Scientist: The target is a hemerythrin-like domain-containing protein from Rhodanobacter denitrificans, and the binder is a nanobody.

The target sequence is: MKLTALLRDQHVRMHRLLAEVQQLGIRKEAGRERLRQLRALIVEHLRHEDAEFYPALQRNAATQELAHTYANEMRQLSAEILGFFDTWQHGGDTLAFGRHYGRLLGLLNRRWAGEEIRLYPAYDQHCRRSDAA

The starting nanobody is: QVQLQESGGGLVQPGGSLRLSCAASGTIARMIQLGWYRQAPGKERELVASIFRDDFTLYAESVEGRFTISRDNVKNTLYLQMNSLKPEDTAMYYCRDVVSNSWGQGTQVTVSS

The predicted pose of the binder on its target:
């Protein structure tokens, strides 16, 4: 499986977990368990990006500027993402959760769309994992 | 939950135009992100254009300036206006509600001289 196919699959799985958290709510342990699973998946996703994906883009002249832009955006978003999990991992007010969830979902969707429409295609066109050789 | 149905594909010469439509069973105005994807033979499905609930849009570099995504909340329909079509645009085109991961069945666009 190509690295970008793995990353796209993780986006699908994160969307599914987000929907399950919303459906179950955070007042029940099942919903909080889904929230913990979602956090773990996002952390794993970011580690793949930092360890493999962004270094390859930054080494290539054709993709360096694009990679810099997307990495800067991710630094700006990281506090929002981590803050969401810290706020809700032990439960809380359902209405306040819904408002925060909506803001986070919008931020994540816009980020993931940008990755899939610009960043991942640039990687596939200009960068390849050399471990296949 | 959400049912999507594309239409408007067809055969067109290079330089021509087509307008794709996607009818939805759910309320498009409430959907956070809608997208058009395409899949050419032997290639992976790719996001071509996306529109968000606040009308922010994104386009693939290969189609920017030529394609326009829009929606009509009254008719509950997503559109893709495709101008200056190229043979490279030949693909099956799909609409998607991204958050629910709901897909249409696709409509074929073929650009050939």
């Amino acid at each position: 499986m190509k690295l970008t196919a793995l990353l796209r699959d993780q986006h699908v799985r994160m969307h599914r977990l987000l929907a399950e958290v919303q459906q179950l709510g955070i007042r029940k342990e099942a919903g909080r368990e889904r929230l913990r699973q979602l956090r773990a998946l996002i952390v794993e996703h970011l580690r793949h990006e930092d360890a493999e994906f962004y270094p390859a883009l930054q080494r290539n002249a054709a993709t360096q500027e694009l990679a810099h832009t997307y990495a800067n955006e991710m630094r700006q978003l990281s506090a929002e993402i981590l803050g969401f999990f810290d706020t809700w991992q032990h439960g809380g007010d359902t209405l306040a959760f819904g408002r925060h969830y909506g803001r986070l979902l919008g931020l994540l969707n816009r980020r993931w769309a940008g990755e899939e429409i610009r960043l991942y295609p640039a990687y596939d066109q200009h960068c390849r994992r050399s471990d296949a050789a | 939950q959400v049912q999507l149905q594309e239409s408007g594909g067809g055969l067109v010469q290079p330089g021509g135009s087509l307008r794709l439509s996607c009818a939805a069973s759910g309320t498009i105005a409430r959907m956070i992100q809608l997208g058009w994807y395409r899949q050419a033979p032997g290639k992976e499905r790719e996001l071509v254009a996306s529109i968000f609930r606040d009308d922010f849009t994104l386009y693939a570099e290969s189609v920017e300036g030529r394609f326009t995504i829009s929606r009509d909340n009254v008719k509950n329909t997503l559109y893709l206006q495709m101008n200056s079509l190229k043979p490279e645009d030949t693909a099956m085109y799909y609409c998607r509600d991204v958050v629910s991961n709901s897909w249409g069945q696709g409509t074929q666009v073929t650009v050939s001289s």

Where is the binding site?

Colleague: On a mostly helical surface, including target H15 and much of the stretch from L105 to R118. All structures and binding effects here come from computation, not measurement. Numbering is sequential along each chain, not by an antibody scheme.

Scientist: Binder Q33 in CDR1 grazes target N109 and A113, F56 in CDR2 rests against target R110, and N101 in CDR3 brushes target V12. Would Q33W+F56Q+N101L bind less well than the start?

Colleague: Yes, it is predicted to bind far less well, so the start remains the current lead. No reliable bound arrangement emerges, so contacts cannot tell us which mutation is responsible.

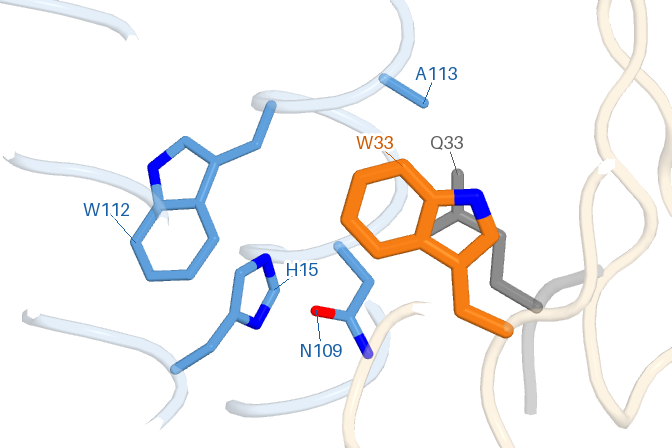
Q33W is shown with the old side chain in gray, the new one in orange, and target H15, N109, W112 and A113 in blue. The close-ups each come from a single predicted structure, whose polar contacts are dashed; the text counts only contacts that most of the models share.

Scientist: Binder F52 in CDR2 lies against target N109 and R110. Which binds more strongly, F52S or the current lead?

Colleague: Neither; their predicted binding looks equivalent, and F52 stays. Serine only grazes target N109, which suggests that the aromatic ring contributes little overall.

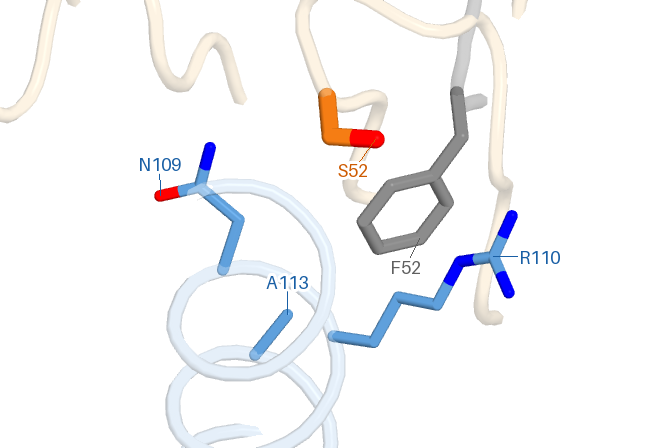
F52S is shown with target N109, R110 and A113.

Scientist: Binder I32 in CDR1 leans on target L105. Is I32E a help, a hindrance, or neither?

Colleague: A help to predicted binding, and this design becomes the current lead. Glutamate makes only light contact with target L105 and N109. A polar side chain may suit the neighboring asparagine, but these contacts do not really explain the gain.

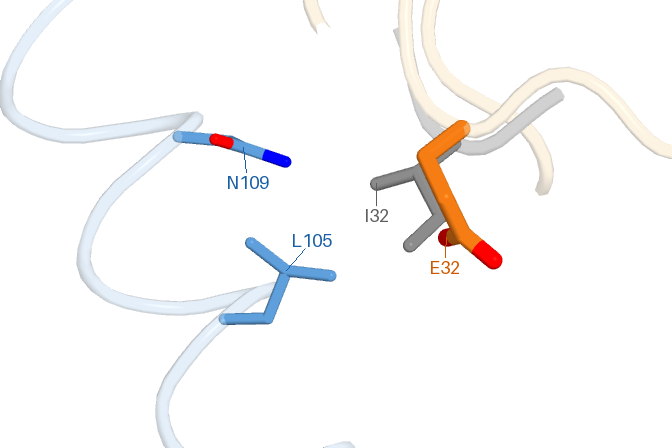
I32E is shown with target L105 and N109.

Scientist: In CDR2, D54 forms a salt bridge with target R110, and L58 sits against target A113 and I117. Would you keep D54S+L58W or drop it?

Colleague: Drop it; modelled binding suffers. The nanobody sits differently, with S54 brushing target Q22 and Q23. W58 contacts target L105 and G106 and hydrogen-bonds to the backbone of target G102. The bulky ring may not fit leucine's place, or losing the salt bridge may release the loop.

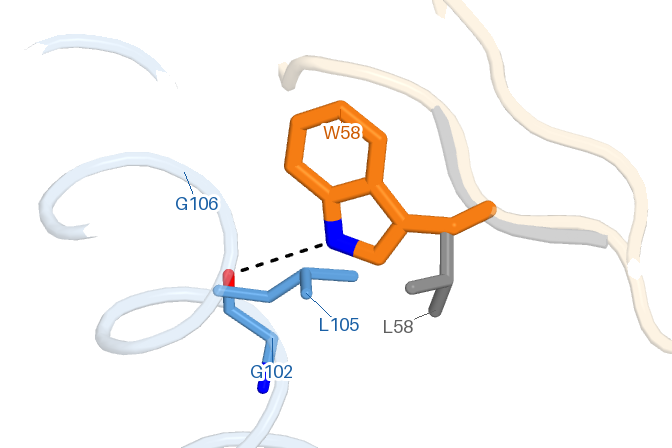
L58W is shown with target G102, L105 and G106, with the old binder laid onto the new pose.

Scientist: Binder V98 in CDR3 rests on target H15. Does binding rise after V98N?

Colleague: No, it is predicted to fall, so V98 stays. Asparagine only skims target H15, and its polar amide probably covers the ring less well than valine's nonpolar branch.

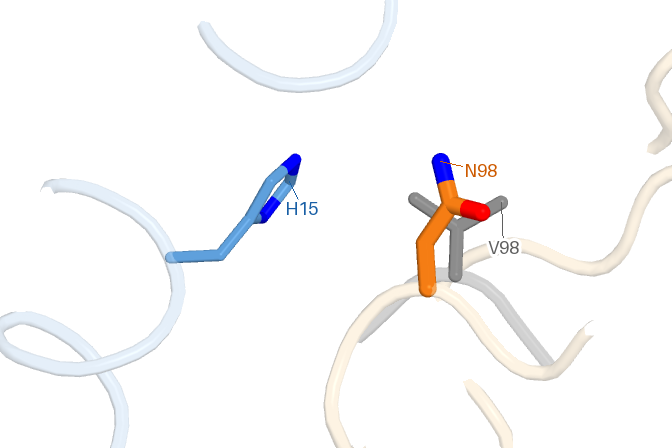
V98N is shown with target H15.

Scientist: Binder Q33 lightly contacts target N109 and A113, while F52 lies against target N109, R110 and A113. Would Q33R+F52Q bind less well than the current lead?

Colleague: No, it is expected to bind better, and both mutations carry forward. R33 lies along target H15, N109, W112 and A113, with a hydrogen bond to H15 and a salt bridge to target E116. Q52 stays against target N109 and R110 and hydrogen-bonds to the latter's backbone. Binder E32 also gains a hydrogen bond to target N109. Arginine's long stem and positive tip seem well matched here, though neither mutation is tested alone.

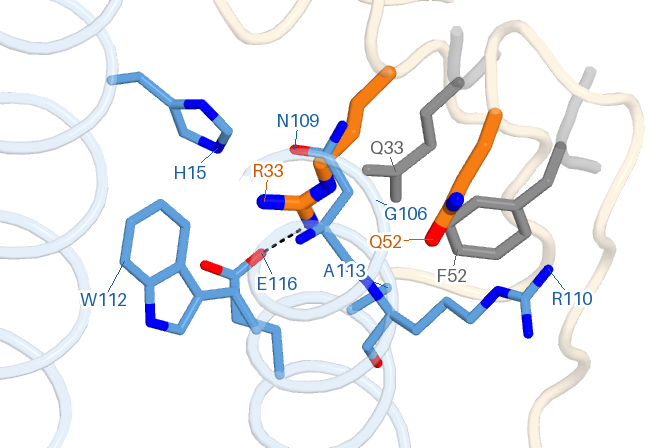
Q33R+F52Q is shown with target H15, G106, N109, R110, W112, A113 and E116.

Scientist: Binder R33 now has that network, and Y59 in CDR2 hydrogen-bonds through its backbone to target R118. How does R33L+Y59F rank against the current lead?

Colleague: The current lead is predicted to bind more strongly and stays. L33 still meets target N109 and A113 but loses H15, W112 and E116, and binder E32 loses its hydrogen bond. F59 preserves the backbone bond, so the shorter, uncharged leucine is the likelier cause.

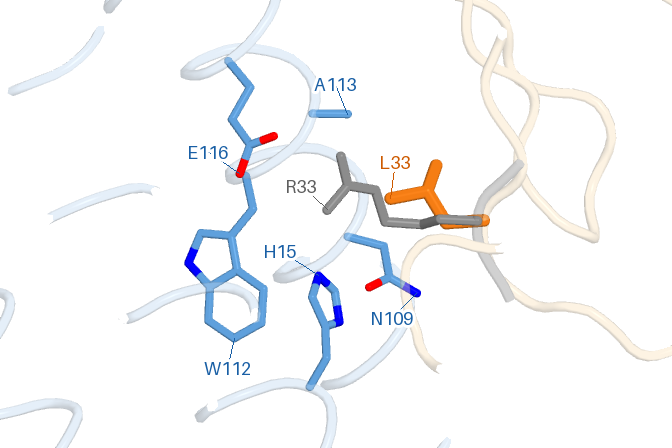
R33L is shown with target H15, N109, W112, A113 and E116.

Scientist: Binder F56 rests against target R110, and V99 in CDR3 against target H15. What is your verdict on F56R+V99Q?

Colleague: Neither help nor hindrance in the prediction, so the current lead stands. R56 still contacts target R110 but brings like charges together, and binder D54 loses its salt bridge. Q99 hydrogen-bonds to the backbone of target H15. Gains and losses may cancel.

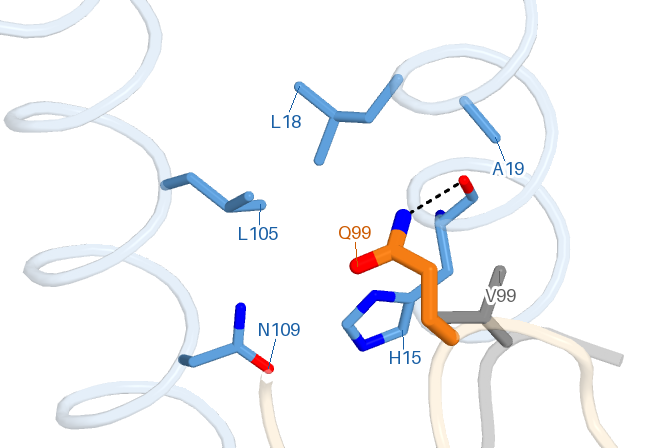
V99Q is shown with target H15, L18, A19, L105 and N109.

Scientist: Binder D54 pairs with the charge of target R110, F56 lies against that same arginine, and the Y59 backbone bonds to target R118. Would you keep or drop D54Q+F56H+Y59F?

Colleague: Keep it; computed binding improves, making this the current lead. Q54 gives up the salt bridge and brushes target G106 and N109, while H56 and F59 preserve their predecessors' contacts. The bridge seems dispensable here, but the contacts neither explain the gain nor single out a mutation.

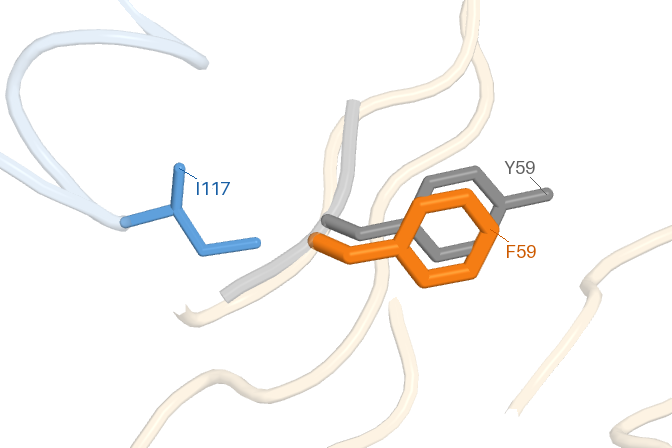
Y59F is shown with target I117.

Scientist: Binder R33 spans target H15, N109, W112 and A113 and pairs with E116, while the F59 backbone bonds to target R118. Does binding rise after R33L+F59L?

Colleague: No, predicted binding falls sharply, and neither mutation is kept. L33 retains only target N109 and A113, and binder E32 again loses its hydrogen bond. L59 keeps the backbone bond. Both designs containing R33L do worse, which points to the arginine, although each carries a second mutation.

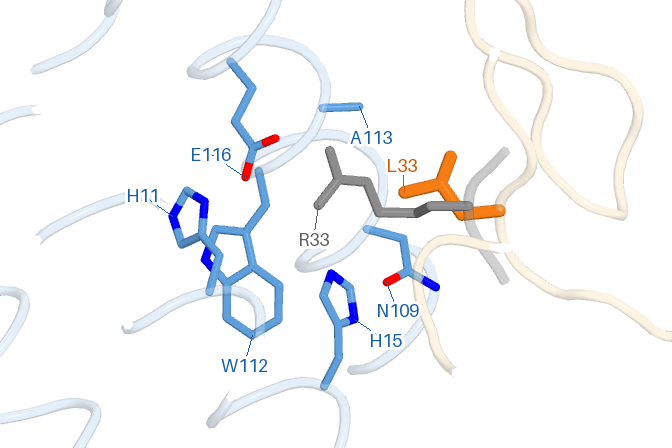
R33L is shown with target H11, H15, N109, W112, A113 and E116.

Scientist: Binder S50 in CDR2 grazes target A113 and I117, and R96 in CDR3 grazes target V12 and E116. Would S50T+R96T bind less well than the current lead?

Colleague: Yes, far less well by prediction, so it is discarded. T50 makes the same light contacts, T96 has no lasting contact, and binder R33 no longer lies against target H15. These changes seem small for such a loss. R96 might support the loops or offer favorable charge near target E116, or threonine might crowd binder position 50.

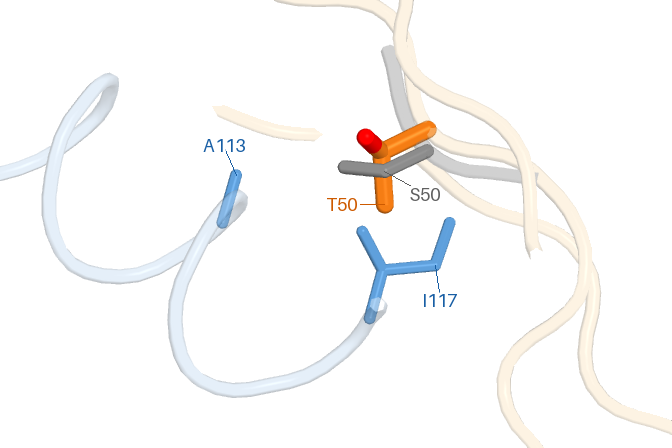
S50T is shown with target A113 and I117.

Scientist: Binder V99 sits against target H15. Which binds more strongly, V99S or the current lead?

Colleague: They look equivalent as modelled, so V99 stays. Serine only skims target H15. Binder R33 and Q52 gain hydrogen bonds while E32 loses one, so either the valine contact matters little or these shifts compensate.

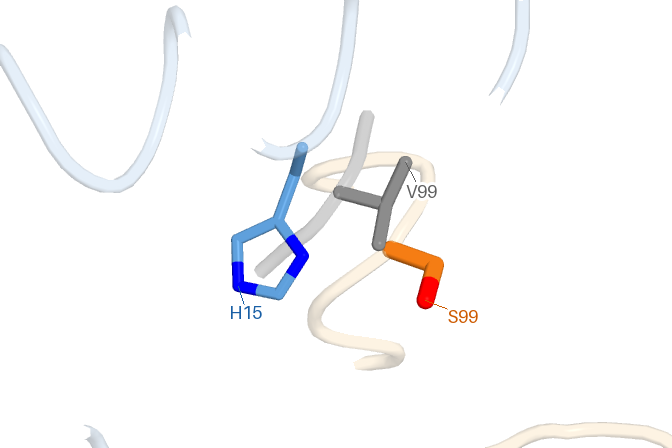
V99S is shown with target H15.

Scientist: Binder E32 contacts target L105 and hydrogen-bonds to N109, Q54 brushes target G106 and N109, and the F59 backbone bonds to target R118. Does E32I+Q54D+F59Y help, hinder, or do neither?

Colleague: It greatly hinders predicted binding, and the current lead stands. I32 still meets target L105 but lacks the hydrogen bond, D54 regains its bridge to target R110, and Y59 keeps the backbone bond. Losing glutamate plausibly contributes, since I32E helps on its own, and the restored bridge does not rescue the design.

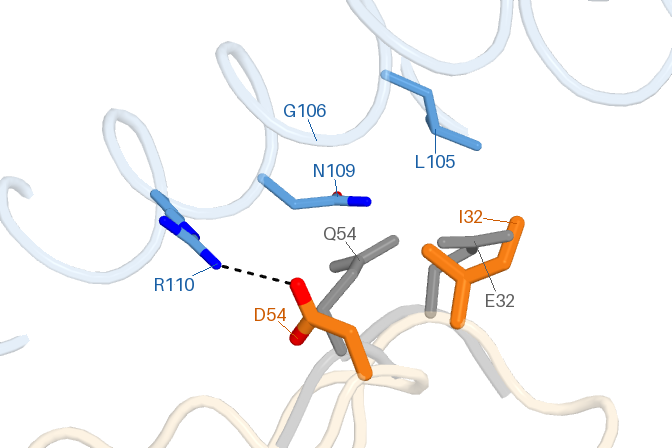
E32I+Q54D is shown with target L105, G106, N109 and R110.

Scientist: In CDR3, R96 lightly contacts target V12 and E116, V98 brushes target V12 and H15, and V99 rests on that histidine. Would you keep R96T+V98L+V99P or drop it?

Colleague: Drop it; expected binding suffers badly. T96 makes no persistent contact, L98 grazes target V12 and E116, and P99 stays against target H15. Binder R33 loses its packing against target W112. R96T is now common to two large losses, which makes it a suspect, but proline could also distort the loop.

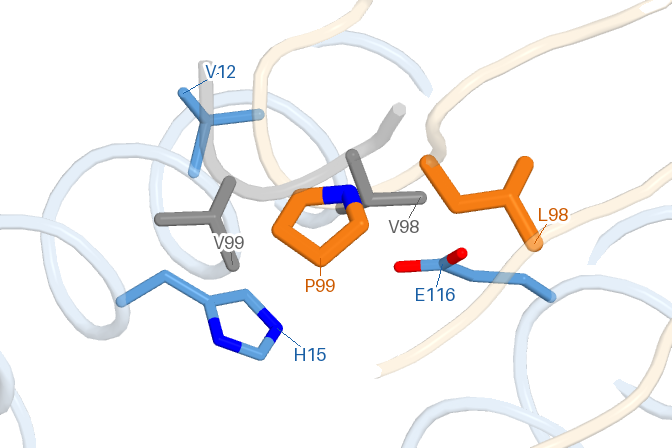
V98L+V99P is shown with target V12, H15 and E116.

Scientist: Also in CDR3, V99 lies on target H15, S100 skims target R16, and N101 skims target V12. Does binding rise with V99E+S100Y+N101D?

Colleague: No, it falls in the prediction, so none is kept. E99 loosely contacts target H15, R16, A19, Q22 and Y101. Binder Y100 brushes target A19, and D101 settles against target V12. Binder E32 loses its hydrogen bond and R33 its packing on target H15. The added acids may pay for shedding water without gaining salt bridges.

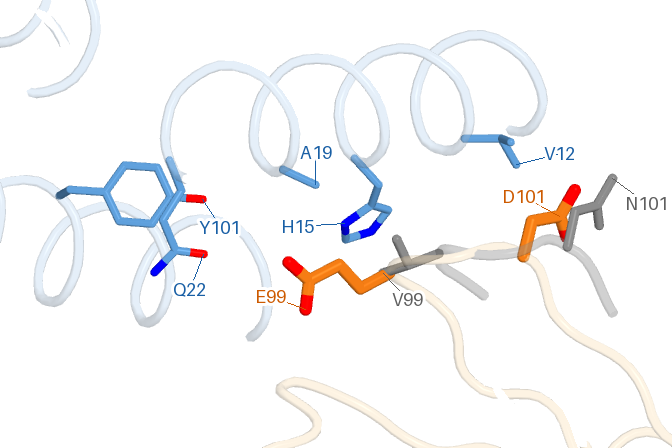
V99E+N101D is shown with target V12, H15, A19, Q22 and Y101.

Scientist: Which design is best overall?

Colleague: The one carrying I32E+Q33R+F52Q+D54Q+F56H+Y59F. It is predicted to bind far better than the start, with a confidently modelled interface.

Its sequence is: QVQLQESGGGLVQPGGSLRLSCAASGTIARMERLGWYRQAPGKERELVASIQRQDHTLFAESVEGRFTISRDNVKNTLYLQMNSLKPEDTAMYYCRDVVSNSWGQGTQVTVSS

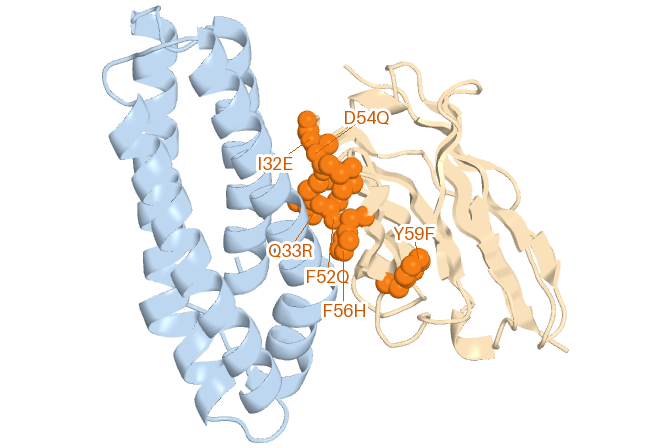
The final complex is shown with the target in pale blue, the binder in pale orange, and side chains that differ from the start as orange spheres.

Scientist: What does this target want from a binder?

Colleague: The predictions favor glutamate at binder position 32, beside target L105 and N109, and arginine at 33, reaching across the site to target E116. In CDR2 they favor polar Q52, Q54 and H56 near target N109 and R110, along with F59, though these gains come only in combinations. Position 59 bonds through its backbone with every side chain tried.

Binder L47 and L58 supply nonpolar contact around target I117. Framework E44 forms salt bridges with target K2 and R128, and E64 with target R118, although no design varies these framework residues.

The predictions also favor keeping binder S50, R96 and a nonpolar V98, while position 99 tolerates serine. They argue against asparagine at 98 and, less directly, against leucine or tryptophan at 33, tryptophan at 58, and extra acids in CDR3.